The target is DEG43_13155, a nucleoid-associated protein from Actinomycetota, or possibly one domain of it: MNLGSILGAAQDMQAKVVESQQRLAAATVQGQSGGGAVQIDVNGGFQFQRVKIDPSVIDANDPEMLEDLILAALHDCSAQVEAAQSRENPVGGLDLGGLGGLGGLFGG

The starting binder was a nanobody of 116 residues: EVQLVESGGGLVQAGGSLRLSCAASGSISSRPFIGWYRQAPGKQRVVVASINYKGRTLYSNSVKGRFTISRDNAKNTVYLQMNSLKPEDTAVYYCWLELPSGDQYWGQGTQVTVSS

Structure prediction before any mutation:
Amino acid sequence: MNLGSILGAAQDMQAKVVESQQRLAAATVQGQSGGGAVQIDVNGGFQFQRVKIDPSVIDANDPEMLEDLILAALHDCSAQVEAAQSRENPVGGLDLGGLGGLGGLFGG
Amino acid sequence: EVQLVESGGGLVQAGGSLRLSCAASGSISSRPFIGWYRQAPGKQRVVVASINYKGRTLYSNSVKGRFTISRDNAKNTVYLQMNSLKPEDTAVYYCWLELPSGDQYWGQGTQVTVSS
Repeated sequence: MNLGSILGAAQDMQAKVVESQQRLAAATVQGQSGGGAVQIDVNGGFQFQRVKIDPSVIDANDPEMLEDLILAALHDCSAQVEAAQSRENPVGGLDLGGLGGLGGLFGG
Repeated sequence: EVQLVESGGGLVQAGGSLRLSCAASGSISSRPFIGWYRQAPGKQRVVVASINYKGRTLYSNSVKGRFTISRDNAKNTVYLQMNSLKPEDTAVYYCWLELPSGDQYWGQGTQVTVSS
């Protein structure tokens, strides 16, 4: 087994992951809830960028409604980011977080 | 799984009224937000009105004062009373349910046509 070849393959994969993460950081997606009453902008790296709340859902006498809408919008954000990450995955579906006995090829 | 069935659509003259119903069934977790979207020909689906599990209502500005959303918890049914209808209200109306988990469920739609 050639140690240099193994290190080169690992470095190439790391470079591809970094490039993919840079593209994802530049891409914005939006989660929403309540038909747009709560909108949250997030990039493909899960960096949250903006929250917009329609004033009609702001009521100090019923904070639970806004809490539910925020939670739903956050879940929608997660779905949108995961979809964006799937489209940009440079390793063709390789599970970077592998949990098998070896933890994946690169300690994943 | 949640199933939503709309009814009550039809043809009505401008200034008239219709009442839409949405019967919800299946495994509905706590704290649903349920309501109505509409889609006019060639346009995107937009929210009309919604009601949460405590009865708190939301309305789009285009329908405030004309439409009233309500619910009957015993029948697991949500209603949209549409008064003072305008030709601009012509659309397919979809019942919609949203959970705090972000899950969304949609009905098949019911056509509302408002003639001038």

The site combined an acidic helical face, running from target E64 to D76, with target S33, G34 and G35 and a loop spanning target S56 to D62. Residues are numbered sequentially along each chain, not by an antibody scheme. All structures were computed, and all effects on binding were predicted from them rather than measured. Each variant was compared with the working design, the best so far, from which it was made.

The first variant was R31K/Y53N/L99V. In CDR1, R31 formed a salt bridge with target D68; in CDR2, Y53 hydrogen-bonded to target E64; and in CDR3, L99 grazed target A72. The variant ranked far lower and could not be placed reliably on the target. Shorter side chains may have lost their reach to the acidic helix, but no single mutation could be blamed.

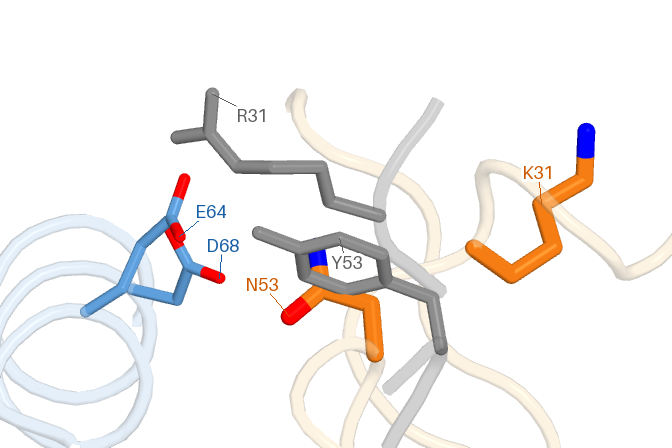
Y53N and R31K are overlaid on the earlier pose near target E64 and D68, with old side chains gray, new ones orange and target residues blue. In every panel, a dashed line is a polar contact in that particular model; the text follows the consensus of the predictions, so the two can differ.

R31T changed only the arginine that lay against target D68. Predicted affinity fell, and the pose became uncertain. Threonine is short and neutral, so loss of the salt bridge was a likely cause.

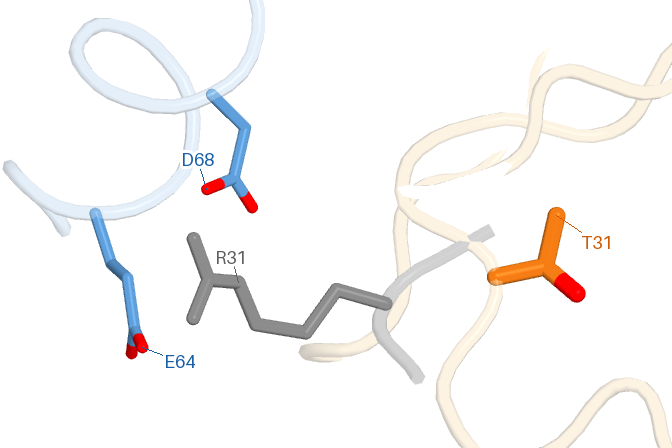
R31T is overlaid on the earlier pose beside target E64 and D68.

L58M/E98L/S101Q altered CDR2 and CDR3 together. Binder L58 rested on target S56, V57 and M65, while S101 brushed target H75. Binder E98 lay against target S33 and hydrogen-bonded to the backbone of target G34. This variant was predicted to bind worse, with no dependable pose. A leucine side chain cannot make that hydrogen bond, which may have contributed.

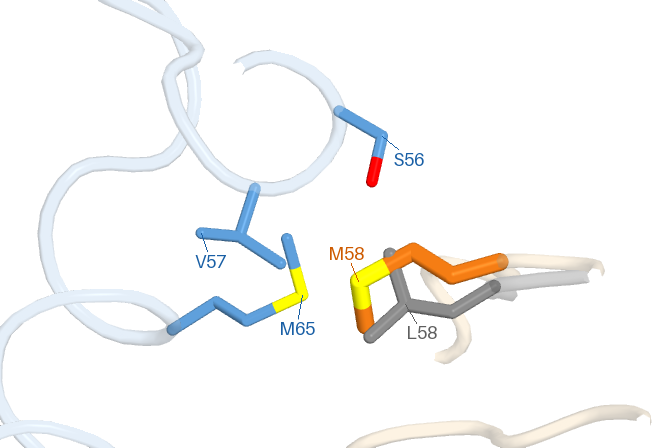
L58M is overlaid on the earlier pose beside target S56, V57 and M65.

L58F/E98D/G102A again changed L58 and E98, along with a CDR3 glycine that skimmed target A72 and H75. Predicted affinity decreased sharply, and no clear binding mode emerged. Aspartate keeps the charge of glutamate with less reach, and phenylalanine adds bulk, so either could have spoiled the fit.

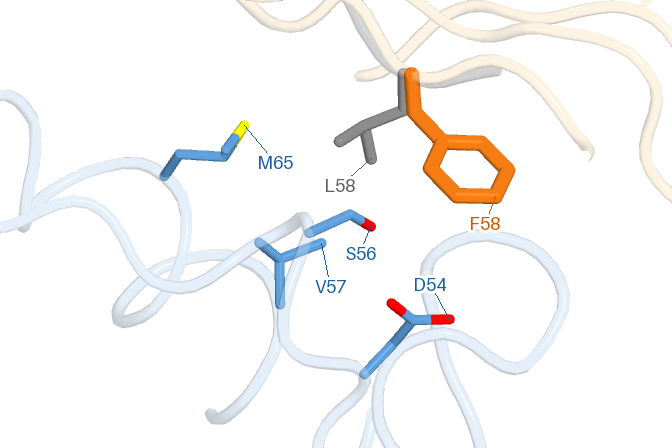
L58F is overlaid on the earlier pose near target D54, S56, V57 and M65.

R31N put a small amide in place of the arginine paired with target D68. It ranked lower, leaving its contacts unresolved. Asparagine can donate hydrogen bonds, but these apparently did not replace the charged pair.

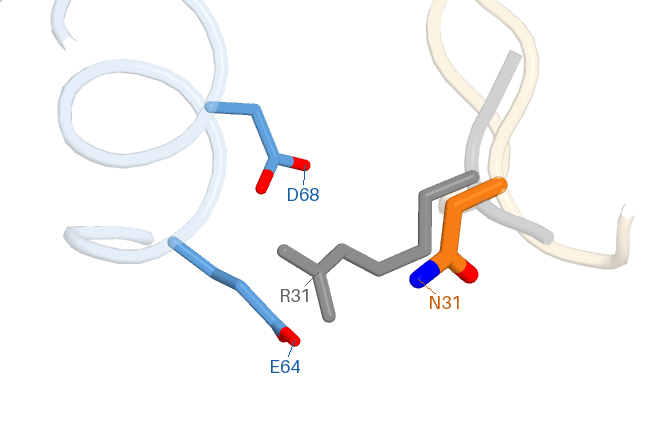
R31N is overlaid on the earlier pose beside target E64 and D68.

R31Q offered target D68 a longer amide. The variant was predicted to bind far worse and had no reliable pose. Length without charge thus seemed insufficient, although the contacts did not explain why glutamine fared worse than the shorter residues.

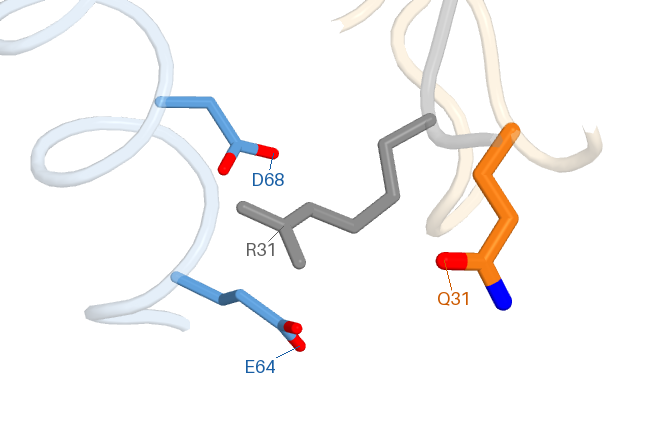
R31Q is overlaid on the earlier pose beside target E64 and D68.

G102R introduced a long, positive side chain where glycine lightly met target A72 and H75. Predicted affinity fell, and the binder's placement was uncertain. Despite the nearby negative charge of target D76, arginine may have been too large to sit against the helix.

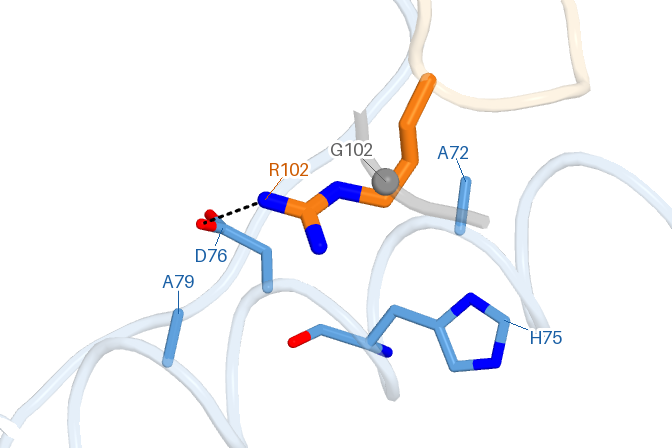
G102R is shown with target A72, H75, D76 and A79.

E98A/S101L/G102R combined that arginine with changes to the glutamate at target S33 and G34 and the serine near target H75. It ranked far lower, again without a trustworthy pose. Since G102R alone cost less, the other mutations probably added to the damage, perhaps by removing the bond to target G34.

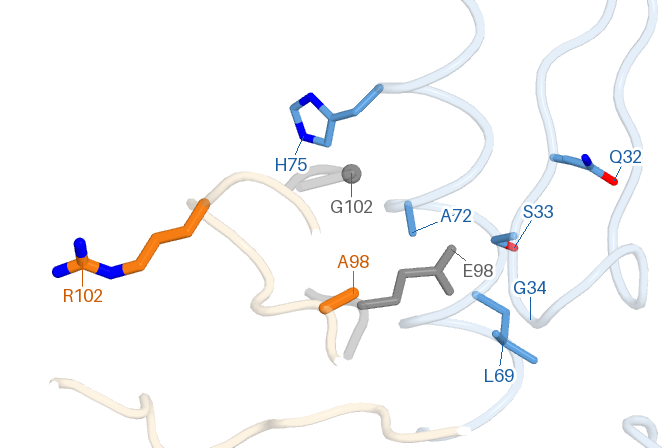
E98A and G102R are overlaid on the earlier pose near target S33, G34, A72 and H75.

E98H changed only the glutamate bonded to target G34. The variant was predicted to bind worse, and its new contacts could not be assigned. A histidine ring may have been unable to meet the target backbone as the flexible glutamate did.

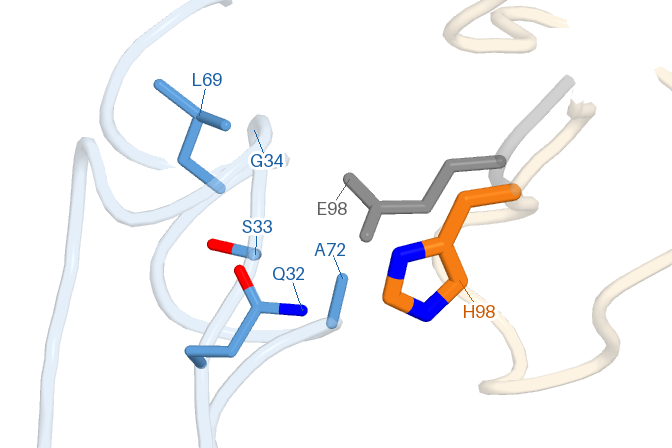
E98H is shown with target Q32, S33, G34, L69 and A72.

W96S replaced a CDR3 tryptophan that leaned on target G34. Predicted affinity rose, and this variant became the working design. The serine made no lasting target contact, while binder R56 gave up its salt bridge with target D59 and settled against target V57. Removing the large ring may have eased the fit around the target's glycines, though the contacts alone did not explain the gain.

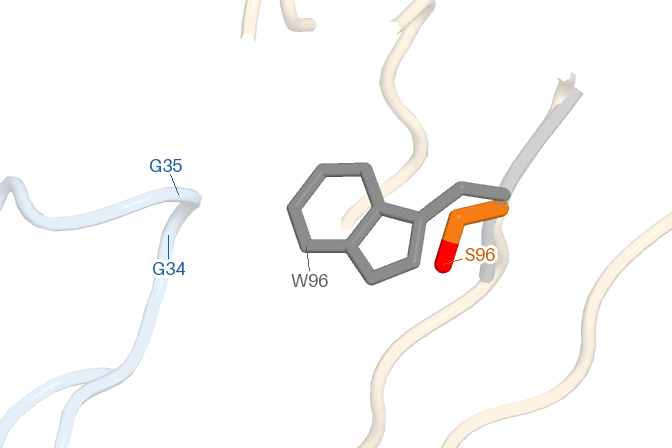
W96S is shown with target G34 and G35.

E98H was then made in the W96S background, where E98 still engaged target S33 and G34. It ranked far lower. The binder shifted, with H98 touching target A72 and hydrogen-bonding to target H75, and binder F33 losing target G34 while gaining target D68. New contacts on the helix apparently did not compensate for those lost at the glycine loop.

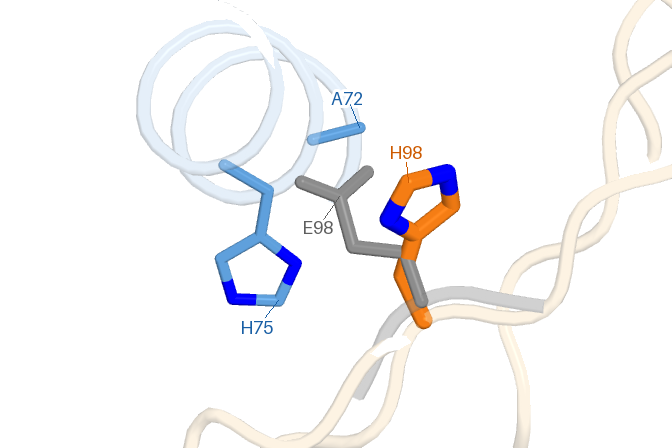
E98H is shown near target A72 and H75, with the old binder overlaid on the new pose.

R56Y replaced a CDR2 arginine that formed a salt bridge with target D62, bonded to the backbone of target S56 and D62, and lay across target V57 and M65. Predicted affinity fell steeply. The tyrosine touched only target S56, and in the altered pose framework Y37 lost its hold on target G35. A rigid aromatic ring probably could not reproduce the polar contacts around target D62.

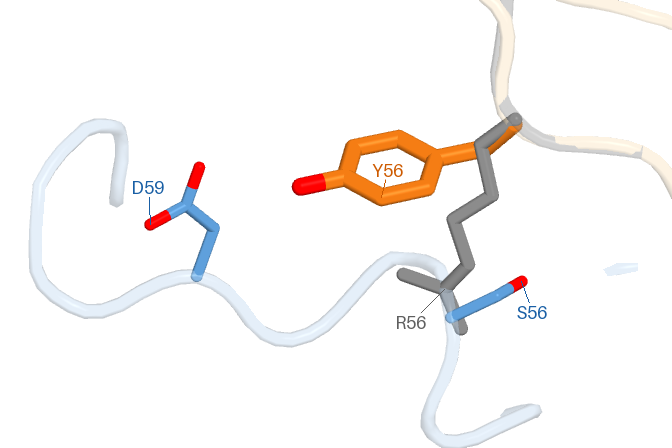
R56Y is shown near target S56 and D59, with the old binder overlaid on the new pose.

S30R/S101T/G102A changed a CDR1 serine with no steady target contact and the two CDR3 residues bordering target H75. The variant was predicted to bind far worse, and its pose was poorly defined. The added bulk and charge of R30 may have been responsible, but that mutation was not tested alone.

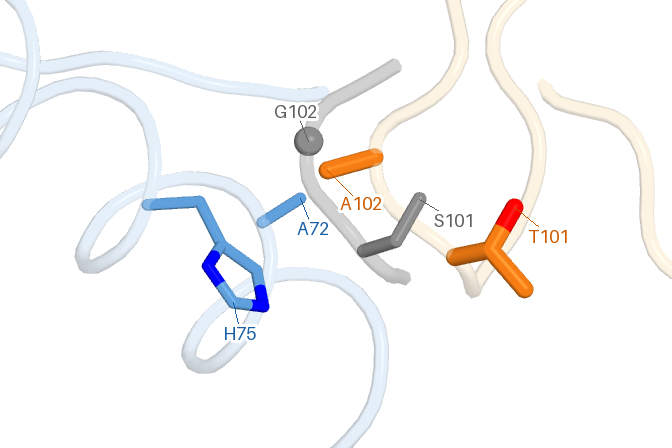
G102A and S101T are shown with target A72 and H75.

E98W substituted tryptophan for the glutamate at target S33 and G34. Predicted affinity decreased greatly, with no convincing placement on the target. Together with the histidine results, this suggested that a ring was a poor substitute for glutamate's hydrogen bond to the backbone.

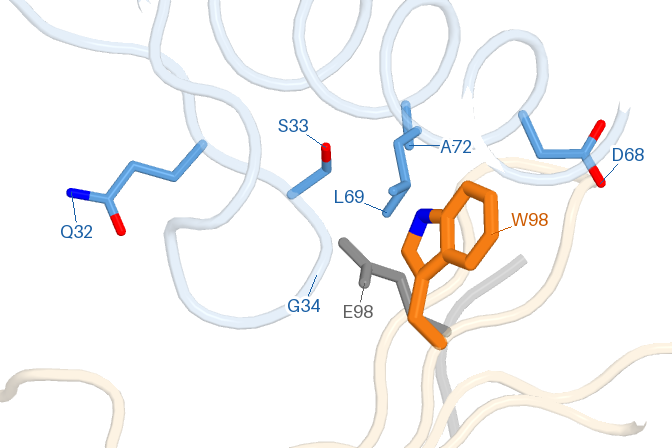
E98W is shown with target Q32, S33, G34, D68, L69 and A72.

R56S/L58I/G102A changed the arginine paired with target D62, the leucine on target S56, V57 and M65, and the glycine beside target A72 and H75. It ranked higher and became the working design, retaining W96S. Binder S56 hydrogen-bonded to target D62 and touched target M65, I58 kept target V57 and M65, and A102 nestled against target A72, H75 and D76. Binder R31 also gained a salt bridge with target E64, and N52 traded contact with target M65 for a hydrogen bond to target D62. Small side chains may have allowed a closer fit, but the credit belonged to the set: G102A had also appeared in two variants that ranked far lower.

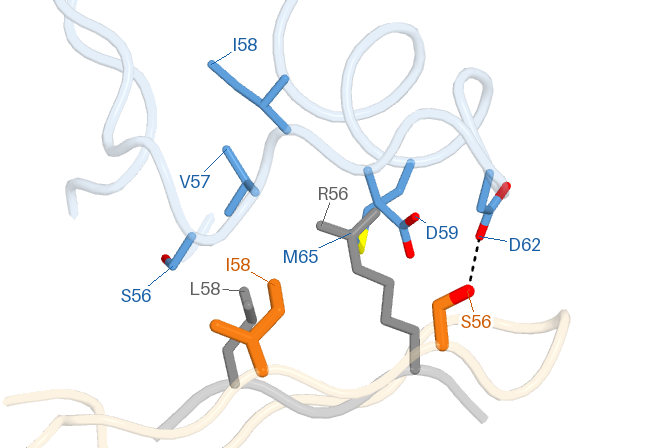
R56S and L58I are shown with target S56, V57, D59, D62 and M65.

N52S shortened the CDR2 asparagine now bonded to target D62. Predicted affinity increased, and the mutation was carried forward. Serine kept the hydrogen bond and added contact with target M65. Binder K54 gained a bond to the backbone of target N61 but lost its salt bridges with target D62 and E64, and Y53 lost its bond to target E64. A snug fit here seemed to matter more than those charged pairs.

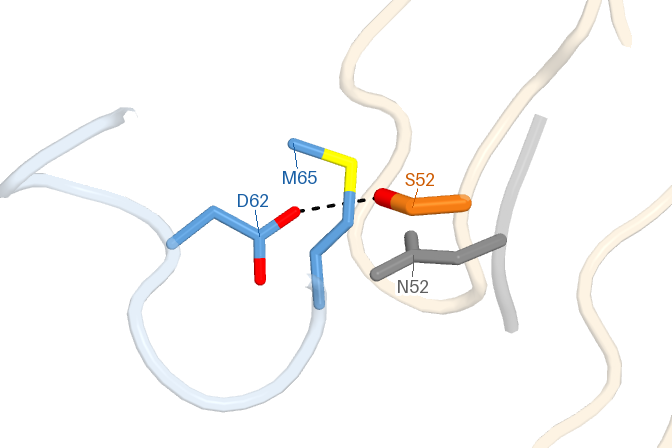
N52S is shown with target D62 and M65.

R31N/S52P/P100L altered all three CDRs. Binder R31 paired with target E64 and D68, and S52 bonded to target D62. Binder P100 sat on target D68 and L71, with a main-chain hydrogen bond to target A72. The variant ranked far lower and yielded no reliable pose. R31N had been unfavorable alone, and removing the serine hydroxyl while adding one proline and losing another may have further disturbed the loops.

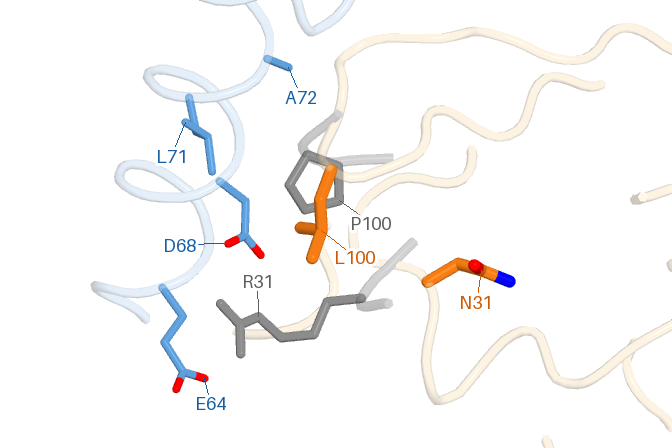
P100L and R31N are overlaid on the earlier pose near target E64, D68, L71 and A72.

S101T added a methyl group to the serine that brushed target H75. Predicted affinity was essentially unchanged, and the working design kept serine. Threonine made the same glancing contact, suggesting that the methyl group found little to do.

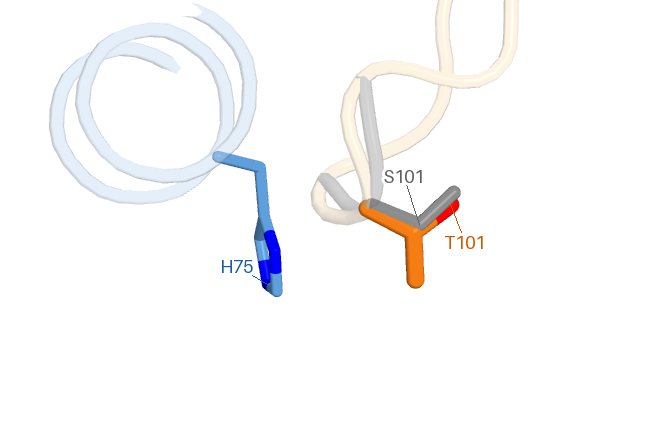
S101T is shown with target H75.

The best design overall carried N52S/R56S/L58I/W96S/G102A. It ranked far higher than the starting binder, and its interface was predicted with confidence.

Its sequence was: EVQLVESGGGLVQAGGSLRLSCAASGSISSRPFIGWYRQAPGKQRVVVASISYKGSTIYSNSVKGRFTISRDNAKNTVYLQMNSLKPEDTAVYYCSLELPSADQYWGQGTQVTVSS

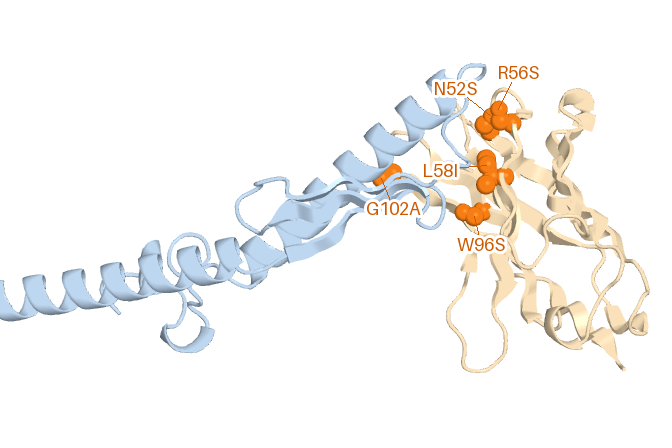
The final complex is shown with the target pale blue, the binder pale orange and the side chains that differ from the start as orange spheres.

For this target, the predictions favor a binder that engages the acidic helix and both neighboring loops. On the helix, they favor arginine at binder position 31, paired with target E64 and D68, supported by compact P100 and A102 around target L71, A72 and H75. At the glycine loop, they favor glutamate at binder position 98, bonded to the backbone of target G34, and serine over tryptophan at 96, while framework Y37 and V47 meet target G35. In CDR2, the favored arrangement has small hydrogen-bond donors at 52 and 56 facing target D62. Beside them, hydrophobic binder I58 and the CDR1 residue F33 together cover target V57, M65 and L69. The predictions disfavor neutral polar residues at binder position 31, rings at 56 or 98, and arginine at 102.